Engineer: The target is the 4Fe-4S dicluster domain-containing protein from Paeniclostridium sordellii.
Target sequence: MIDNLGEKFKSKIKVDCTACKYCIPCPRGVNIPGCFEALNNASMFDDVESVKINMYKFIEENESDASMCIECGKCEAMCPQHINIIDKLKEVKYTFK
Starting binder: QFDAEKYREYLYKNIKTYAEINRFFMRILRKALLENDKEYAKAAAEFVIKMARRIYKEKNTKESYKLEKFATKRGRKVLKFVN

Here is the predicted structure of the unmutated complex.
């Protein structure tokens, strides 16, 4: 039986974001790398509420959270990882509602 | 080998808010878990816990207390997986 720590946590990653920031600036000010770090952390540690309070709430207070997205697509054109950023931001919004 | 001195120096020079510190620590833990290297992950978790406690001791604010509790919980979870 193979015990692989990295593979266990890799399956919990929701978004393969490298935080390269090529999607910044967003026209509506969405902190896309920050939103994705929060989403991945909540999933990897199975702890949505703590992440909401300790990470995502600050993004909301800066008016840079997923709810600011207008689905313009600029970020997706710039992303070298080819992330479906709009769909993933909808997941972020749902996760931390 | 996890380079604790490099991360500590970067933190104190470049990071100014508790939100930035939290993101920095979570990125360190995420990277460490993805390397599939138990000793690296152990060192990263110990660093995050130690630094979170140091920041709380230095600042002694509600925000630094929340940082310490949040980071310690995640660091300890990583330690349990590597032990």
């Amino acid at each position: 039986m193979i015990d692989n720590l990295g593979e266990k946590f890799k399956s919990k990653i929701k978004v393969d974001c490298t935080a390269c920031k090529y999607c910044i600036p967003c026209p509506r000010g969405v902190n896309i790398p920050g939103c994705f770090e929060a989403l991945n952390n909540a999933s990897m540690f199975d702890d949505v509420e703590s992440v909401k309070i300790n990470m995502y709430k600050f993004i909301e207070e800066n008016e840079s959270d997923a709810s600011m997205c207008i689905e313009c697509g600029k970020c997706e054109a710039m992303c070298p990882q080819h992330i479906n950023i709009i769909d993933k931001l909808k997941e972020v919004k749902y996760t931390f509602k | 080998q996890f380079d604790a001195e490099k991360y500590r120096e970067y933190l104190y020079k470049n990071i100014k808010t508790y939100a930035e510190i939290n993101r920095f620590f979570m990125r360190i833990l995420r990277k460490a878990l993805l390397e599939n290297d138990k000793e690296y992950a152990k060192a990263a978790a110990e660093f995050v816990i130690k630094m979170a406690r140091r920041i709380y001791k230095e600042k002694n604010t509600k925000e630094s207390y929340k940082l310490e509790k949040f980071a310690t919980k995640r660091g300890r979870k990583v330690l349990k997986f590597v032990n």

Analyst: Structures and binding changes alike come from a computational model that scores predicted interfaces, so nothing here is measured.

Engineer: The first step combines three substitutions: A to R at position 19 on helix 2, and F to L at position 70 and F to M at position 81, both on helix 4. Is this variant predicted to strengthen or weaken binding to the target?

Analyst: Neither; predicted binding stays about the same, so the starting design remains the running best. R19 still lies against the target's F58, as A19 did. L70 keeps only S50 of the four target residues F70 covered (S50, V51, N54, M55), and M81 has just loose contact where F81 sat firmly on L5, K8 and F9. Meanwhile the binder's R23 and R27 pick up salt bridges to the target's E37, while R30 loses its own. Perhaps the new charge pairing offsets the thinner aromatic contact, but the three changes can't be separated.

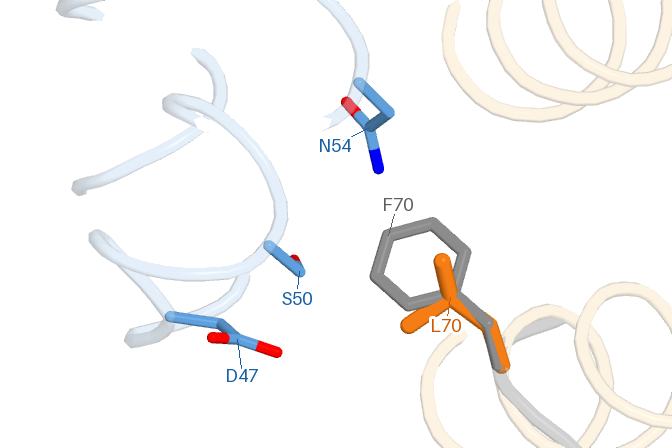
F to L at position 70, with the old binder laid onto the new pose, near the target's D47, S50 and N54; the old side chain is gray, the new one orange and the target's residues blue. Here and below, any dashes link polar atoms that lie close in one sampled model; the discussion ignores those that don't recur across predictions.

Engineer: Next, M to K at position 26, on helix 2. What's the likely effect?

Analyst: Likely a loss in binding, so the starting design stays the running best. M26 rests on the target's N41 and M55. With K26 the model finds no placement it trusts, so there are no new contacts to read. A plausible reason is that a charged side chain is a poor replacement for a greasy one beside M55.

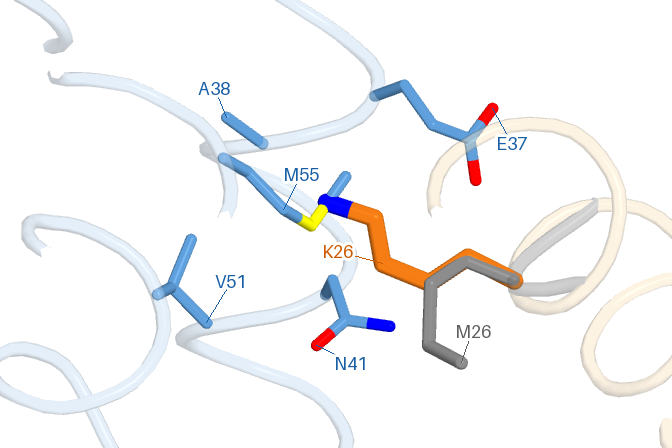
M to K at position 26, with the variant laid onto the earlier design's pose, near the target's E37, A38, N41, V51 and M55.

Engineer: Now three together: A to V at position 19 on helix 2, with R to E at position 74 and K to F at position 77 on helix 4. Predict the consequence for target engagement.

Analyst: Probably weaker engagement, and the running best is unchanged. In the starting design, R74 forms a salt bridge with the target's D47 and a hydrogen bond to N41, while K77 hydrogen-bonds to the backbone of F45. The variant has no dependable predicted pose. E74 would put a negative charge near D47, which likely hurts, though the trio doesn't show how much each change contributes.

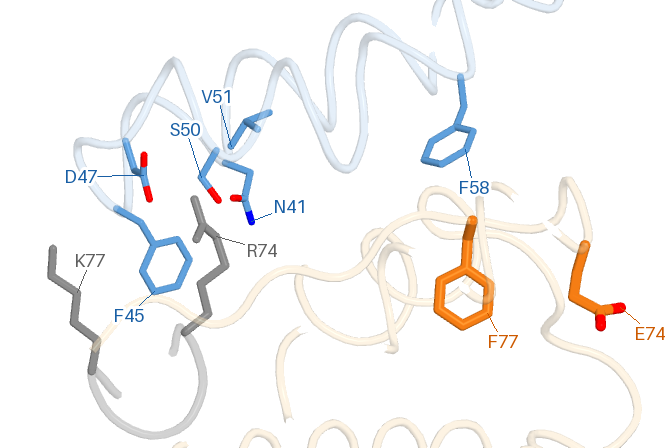
R to E at position 74 and K to F at position 77, with the variant laid onto the earlier design's pose, near the target's N41, F45, D47, S50, V51 and F58.

Engineer: The next step is R to V at position 23 on helix 2, N to Q at position 36 in the loop after it, and A to I at position 41 on helix 3. Is it predicted to strengthen or weaken binding?

Analyst: Predicted to strengthen it, by a large margin, so all three substitutions are carried forward in a new running best. R23 had only loose contact with the target; V23 sits against G34, E37 and M55. Q36 trades N36's contact with G6 for light touches on I2, D3 and N4, and I41 does little more at L5 than A41 did. Elsewhere, the binder's Y18 now reaches the target's F58 and A19 reaches I59. The closer fit around position 23 may matter most, but no single substitution can be credited.

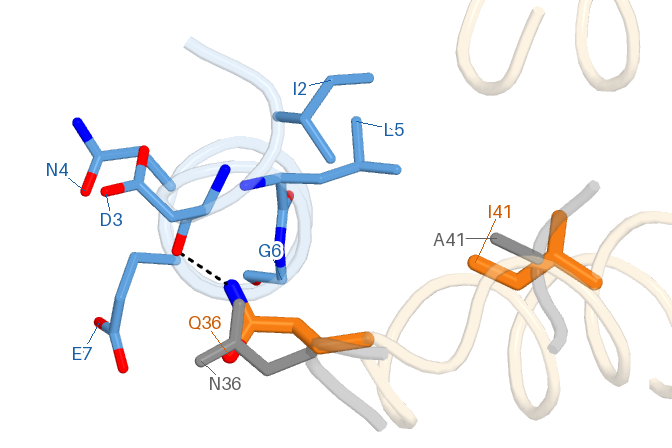
N to Q at position 36 and A to I at position 41, near the target's I2, D3, N4, L5, G6 and E7.

Engineer: On that background, take L to E at position 33 on helix 2, Q to S at position 36 in the loop, and R to K at position 74 on helix 4. What's the likely effect?

Analyst: Likely a loss in binding, and a large one; the running best stands. L33 lies on the target's F9, and R74 holds D47 and N41. The variant gets no reliable pose. Placing a negative charge where L33 meets an aromatic ring is the likeliest problem, since K74 at least keeps its positive charge, but the step doesn't isolate it.

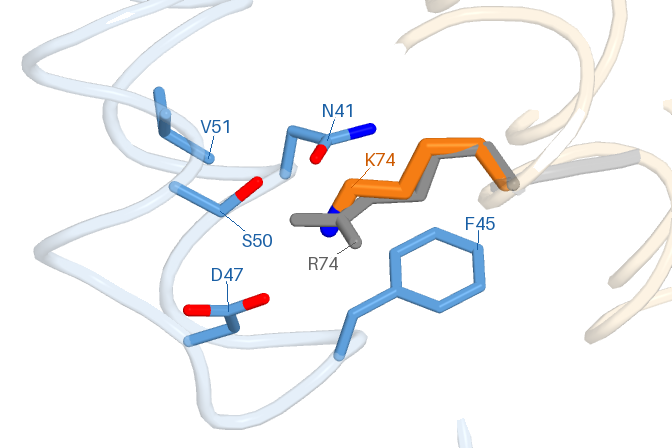
R to K at position 74, with the variant laid onto the earlier design's pose, near the target's N41, F45, D47, S50 and V51.

Engineer: A single substitution now: A to Y at position 19. Predict the consequence for target engagement.

Analyst: Probably much weaker engagement, so A19 stays. On paper Y19 looks good: it keeps the contacts with the target's F58 and I59 and adds a hydrogen bond to N62. But its neighbors suffer, as Y18 comes away from F58, N22 leaves M55 and T17 loses its own bond to N62. The larger side chain probably crowds this stretch of helix 2.

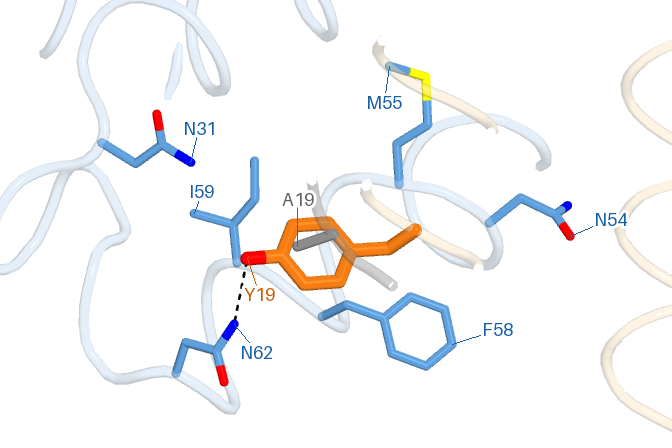
A to Y at position 19, near the target's N31, N54, M55, F58, I59 and N62.

Engineer: Back to position 23, with V to S. Is that predicted to strengthen or weaken binding?

Analyst: Predicted to strengthen it, and S23 joins the running best. V23 touched G34, E37 and M55 on the target; S23 keeps only E37. F81 gains contact with F45, while T17's hydrogen bond to N62 and F70's contact with V51 disappear. Fewer contacts with a better prediction isn't an obvious trade; a small polar side chain may simply suit the spot beside charged E37.

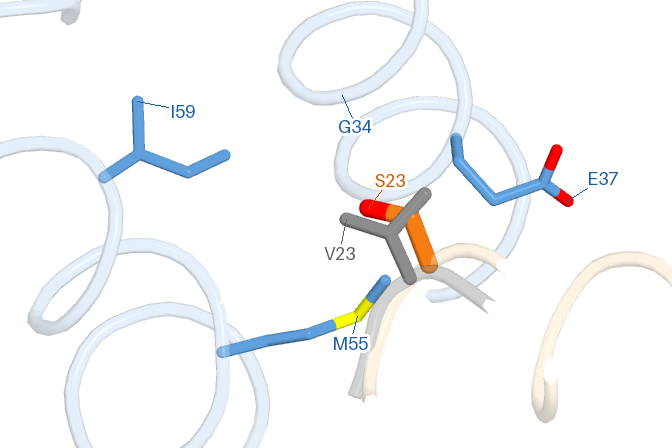
V to S at position 23, near the target's G34, E37, M55 and I59.

Engineer: Next, Y to E at position 10 on helix 1, A to Y at position 19 on helix 2, and T to D at position 61 in a loop. What's the likely effect?

Analyst: Likely a large loss in binding, with nothing carried forward. Y10 only grazed the target's K21, E10 has no lasting contact, and position 61 is clear of the target before and after. Y19 keeps F58 but gives up I59. Y18 and N22 again lose F58 and M55, and K66 loses its hydrogen bond to the backbone of I53. Crowding by Y19 is the likeliest cause, though the trio leaves that unproven.

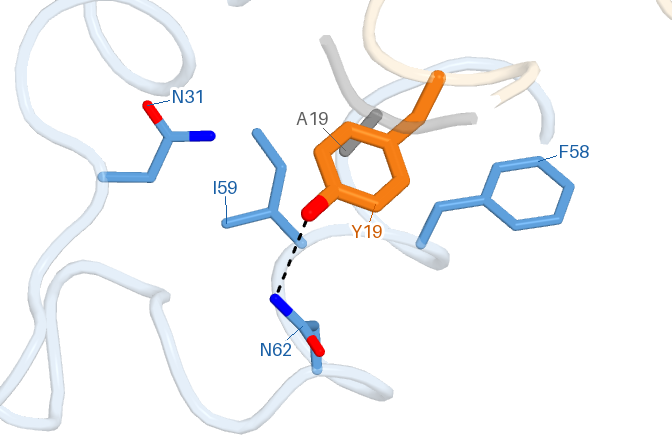
A to Y at position 19, near the target's N31, F58, I59 and N62.

Engineer: Then F to A at position 81, near the end of helix 4. Predict the consequence for target engagement.

Analyst: Probably weaker engagement, so F81 is kept. F81 covers the target's L5, F9 and F45, whereas A81 reaches only L5. The simplest reading is that A is too small to fill the space between those greasy residues.

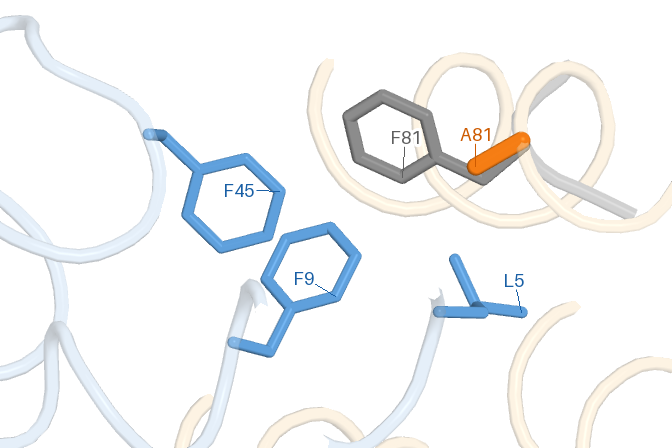
F to A at position 81, near the target's L5, F9 and F45.

Engineer: What about R to M at position 74 on helix 4? Is it predicted to strengthen or weaken binding?

Analyst: Predicted to weaken it, leaving the running best as it was. M74 still touches F45 and D47, but R74's salt bridge with D47 and hydrogen bond to N41 are gone. Some contacts appear elsewhere, including M26 and L29 on F45, while Y18, A19 and N22 lose some of theirs. M has no charge to offer D47, which probably accounts for much of the loss.

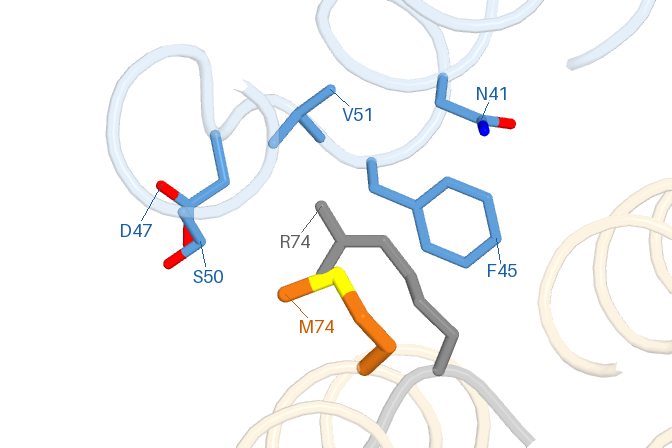
R to M at position 74, near the target's N41, F45, D47, S50 and V51.

Engineer: Another trio: A to Y at position 19 on helix 2, A to G at position 45 on helix 3, and T to I at position 72 on helix 4. What's the likely effect?

Analyst: Likely a large loss in binding, and none of the three is kept. Positions 45 and 72 have no lasting target contact in either version. Y19 holds on to F58 and I59, yet Y18 and N22 lose their contacts once more, and R27 no longer lies against E37. Crowding at position 19 fits again, but G45 could also matter by loosening its helix.

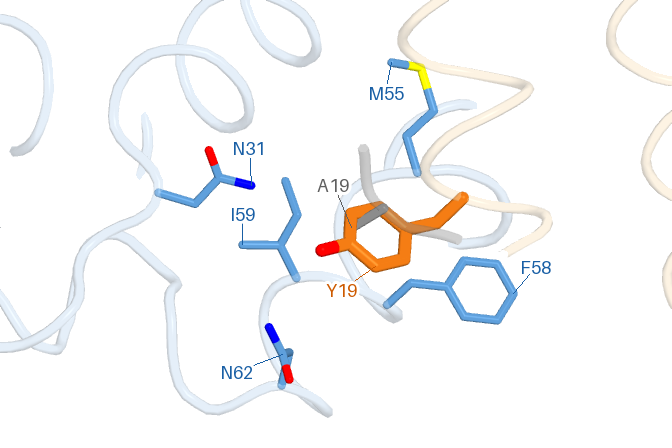
A to Y at position 19, near the target's N31, M55, F58, I59 and N62.

Engineer: Now Y to E at position 10 on helix 1, Q to D at position 36 in the loop, and T to I at position 72 on helix 4. Predict the consequence for target engagement.

Analyst: Probably no change in engagement, so the running best stays put. Y10 and Q36 had only slight contact, with the target's K21 and D3. E10 has none, D36 brushes G6, and position 72 faces no target residue either way. L34 does lose its contact with I13. The likely reason for the small effect is that all three positions sit at or beyond the interface's edge.

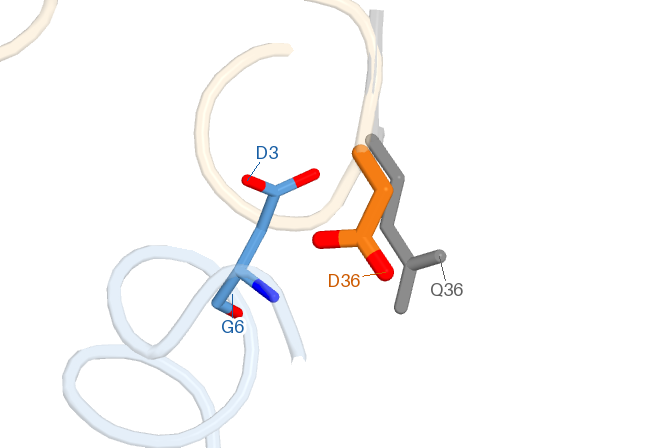
Q to D at position 36, near the target's D3 and G6.

Engineer: And K to R at position 6, on helix 1? Is it predicted to strengthen or weaken binding?

Analyst: Neither; predicted binding stays about the same, and K6 remains. Neither side chain has lasting contact with the target, and both are positively charged, so little would be expected to change.

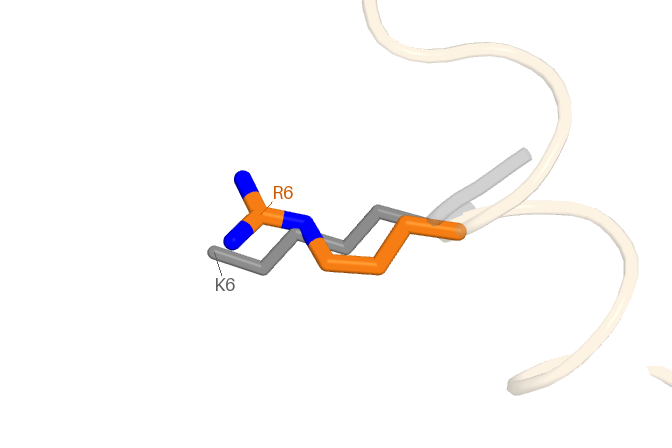
K to R at position 6, with no target residue close enough to be drawn.

Engineer: Position 23 again, this time S to M. What's the likely effect?

Analyst: Likely a large loss in binding, so S23 stays. M23 gives up E37 for G34, M55 and I59 on the target, and a few contacts appear elsewhere, such as K38 and I41 on L5. In exchange, Y18 loses F58, A19 loses I59 and N22 loses M55. The long side chain probably takes room those neighbors need.

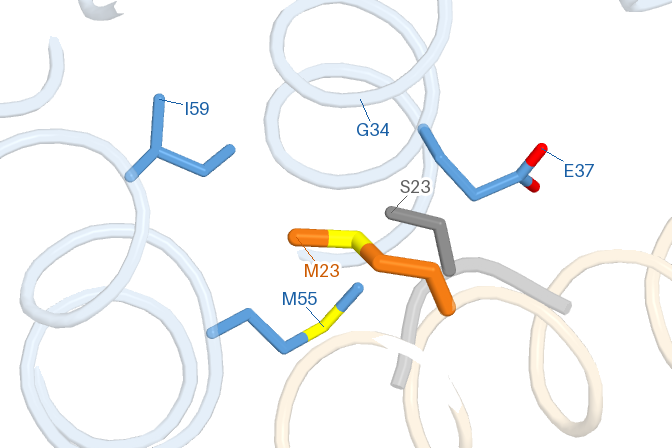
S to M at position 23, near the target's G34, E37, M55 and I59.

Engineer: A to Y at position 19 on its own, now with S23 in place. Predict the consequence for target engagement.

Analyst: Probably much weaker engagement, and A19 is retained. Y19 meets N54 and F58 but not I59. F70 gains V51 and F81 gains G6, while Y18 and E63 both lose F58 and N22 loses M55. Here the substitution stands alone, so the predicted loss belongs to Y19, most likely through its bulk.

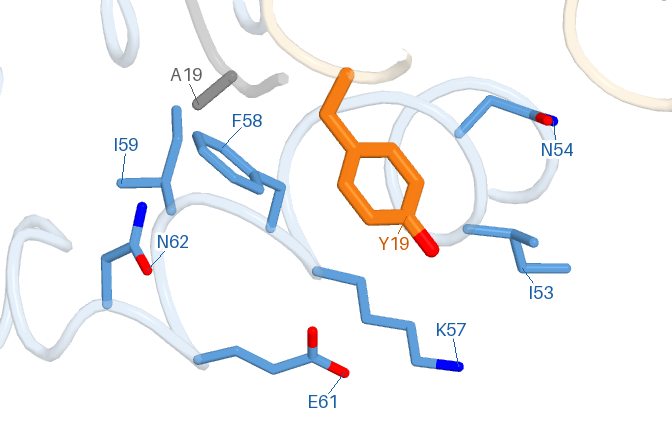
A to Y at position 19, near the target's I53, N54, K57, F58, I59, E61 and N62.

Engineer: Next is L to A at position 34, toward the end of helix 2. Is it predicted to strengthen or weaken binding?

Analyst: Predicted to weaken it, by a wide margin; L34 is kept. L34 lies across the target's F9, K10 and I13, and A34 has no lasting contact at all. R27's salt bridge with E37 and F81's contact with F45 go too. A is probably too short to cover that greasy patch.

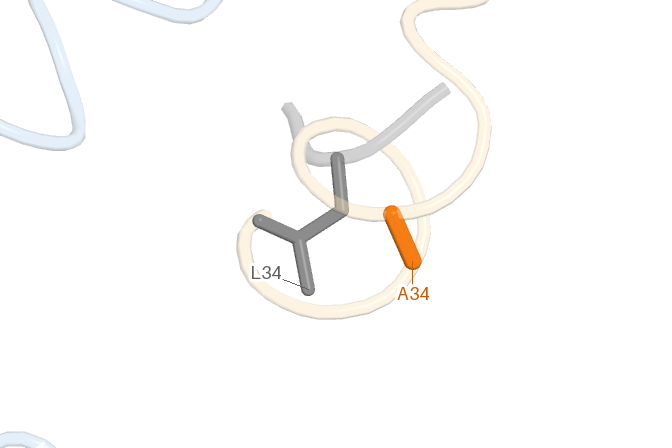
L to A at position 34, with the old binder laid onto the new pose and no target residue close enough to be drawn.

Engineer: Three more: Y to E at position 18 on helix 2, with E to A at position 63 and F to A at position 81 on helix 4. What's the likely effect?

Analyst: Likely a loss in binding, and the running best holds. Y18 and E63 both rest on the target's F58, and neither replacement touches the target. A81 keeps L5 and F9 but loses F45. Lost aromatic contact is a reasonable explanation, and A at position 81 also did worse alone; the shares of the other two remain unknown.

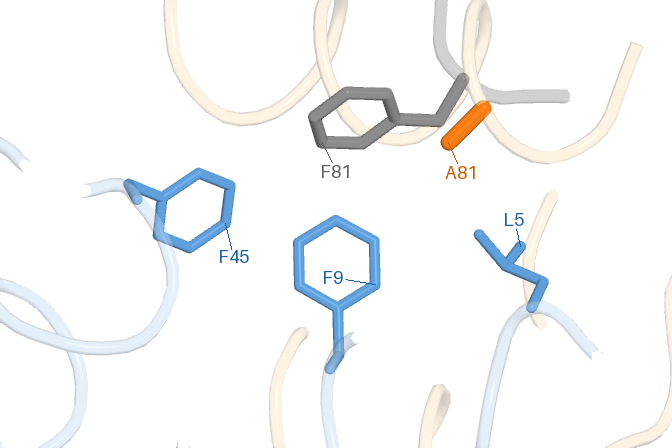
F to A at position 81, near the target's L5, F9 and F45.

Engineer: A subtle one: L to I at position 33 on helix 2. Predict the consequence for target engagement.

Analyst: Probably much weaker engagement, so L33 stays. I33 touches F9 just as L33 does, and F70 and V82 even gain contacts. Y18, A19 and N22 lose some of theirs, but the contacts don't really explain so large a drop. The two side chains are the same size and differ in shape, so fit may be the issue.

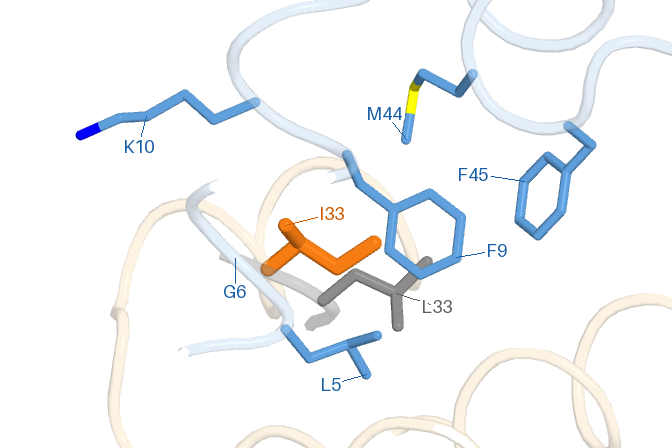
L to I at position 33, near the target's L5, G6, F9, K10, M44 and F45.

Engineer: Now Y to D at position 10 on helix 1, with R to Y at position 27 and R to A at position 30 on helix 2. Is it predicted to strengthen or weaken binding?

Analyst: Predicted to weaken it, and greatly; the running best is unchanged. R27 and R30 each form a salt bridge with the target's E37, and R30 also hydrogen-bonds to the backbone of C17. Y27 keeps only a hydrogen bond from its own backbone to E37, and A30 touches only M44. Losing both positive charges opposite E37 is the probable cause, though the split between them is unresolved. Y10 had little contact to lose.

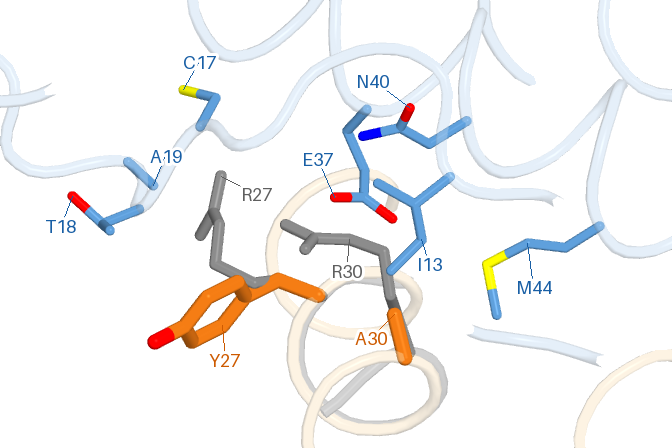
R to A at position 30 and R to Y at position 27, near the target's I13, C17, T18, A19, E37, N40 and M44.

Engineer: That was the last step. Which design comes out on top?

Analyst: The one reached when V23 became S. It differs from the start at three positions, with S23, Q36 and I41 replacing R23, N36 and A41, and its predicted binding is far stronger than the starting design's.
Final design: QFDAEKYREYLYKNIKTYAEINSFFMRILRKALLEQDKEYIKAAAEFVIKMARRIYKEKNTKESYKLEKFATKRGRKVLKFVN

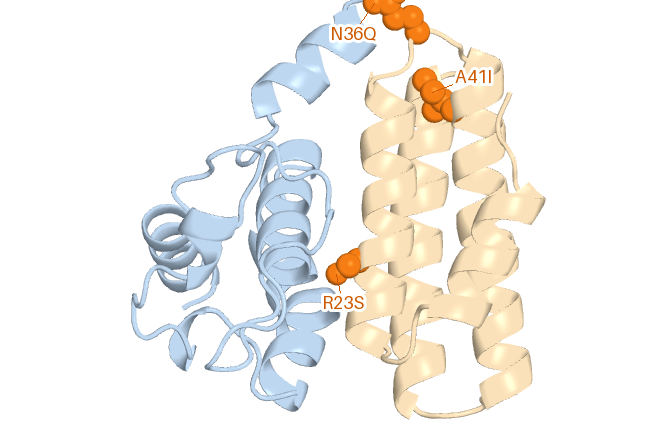
The whole final complex, with the target in pale blue, the binder in pale orange and the side chains that differ from the start as orange spheres.

Engineer: So what does this target want from a binder?

Analyst: The predictions favor two binder helices, 2 and 4, offering greasy side chains ringed by well-placed positive charge. On helix 2, L33 and L34 cover the target's F9, K10 and I13. L34 needs its length, and L33 doesn't tolerate even I. M26 should stay greasy beside M55. On helix 4, F81 fills the space among L5, F9 and F45, and A falls short there; M appeared only in a trio that broke even.

Charge matters opposite the target's acids. R74 pairs with D47, and M is predicted to be worse there; K and E were tried only alongside other changes. R27 and R30 pair with E37, and losing both, together with Y10, is predicted to be costly.

Positions 19 and 23 favor small side chains in the improved design. Y at 19 does badly every time, twice as the only change, and at 23 S beats both V and M. R at 19 broke even in the starting design, but only in company, so it says little about that position alone.

Positions 6, 10, 36 and 72 look forgiving, with little or no target contact. What the predictions warn against is bulk at 19 or 23, charge in place of the greasy residues on helix 2, and trimming the large side chains that cover F9 and F45. A new contact isn't proof of a gain, either: several variants pick some up and are still predicted to bind worse, often as Y18 and N22 lose their hold on F58 and M55.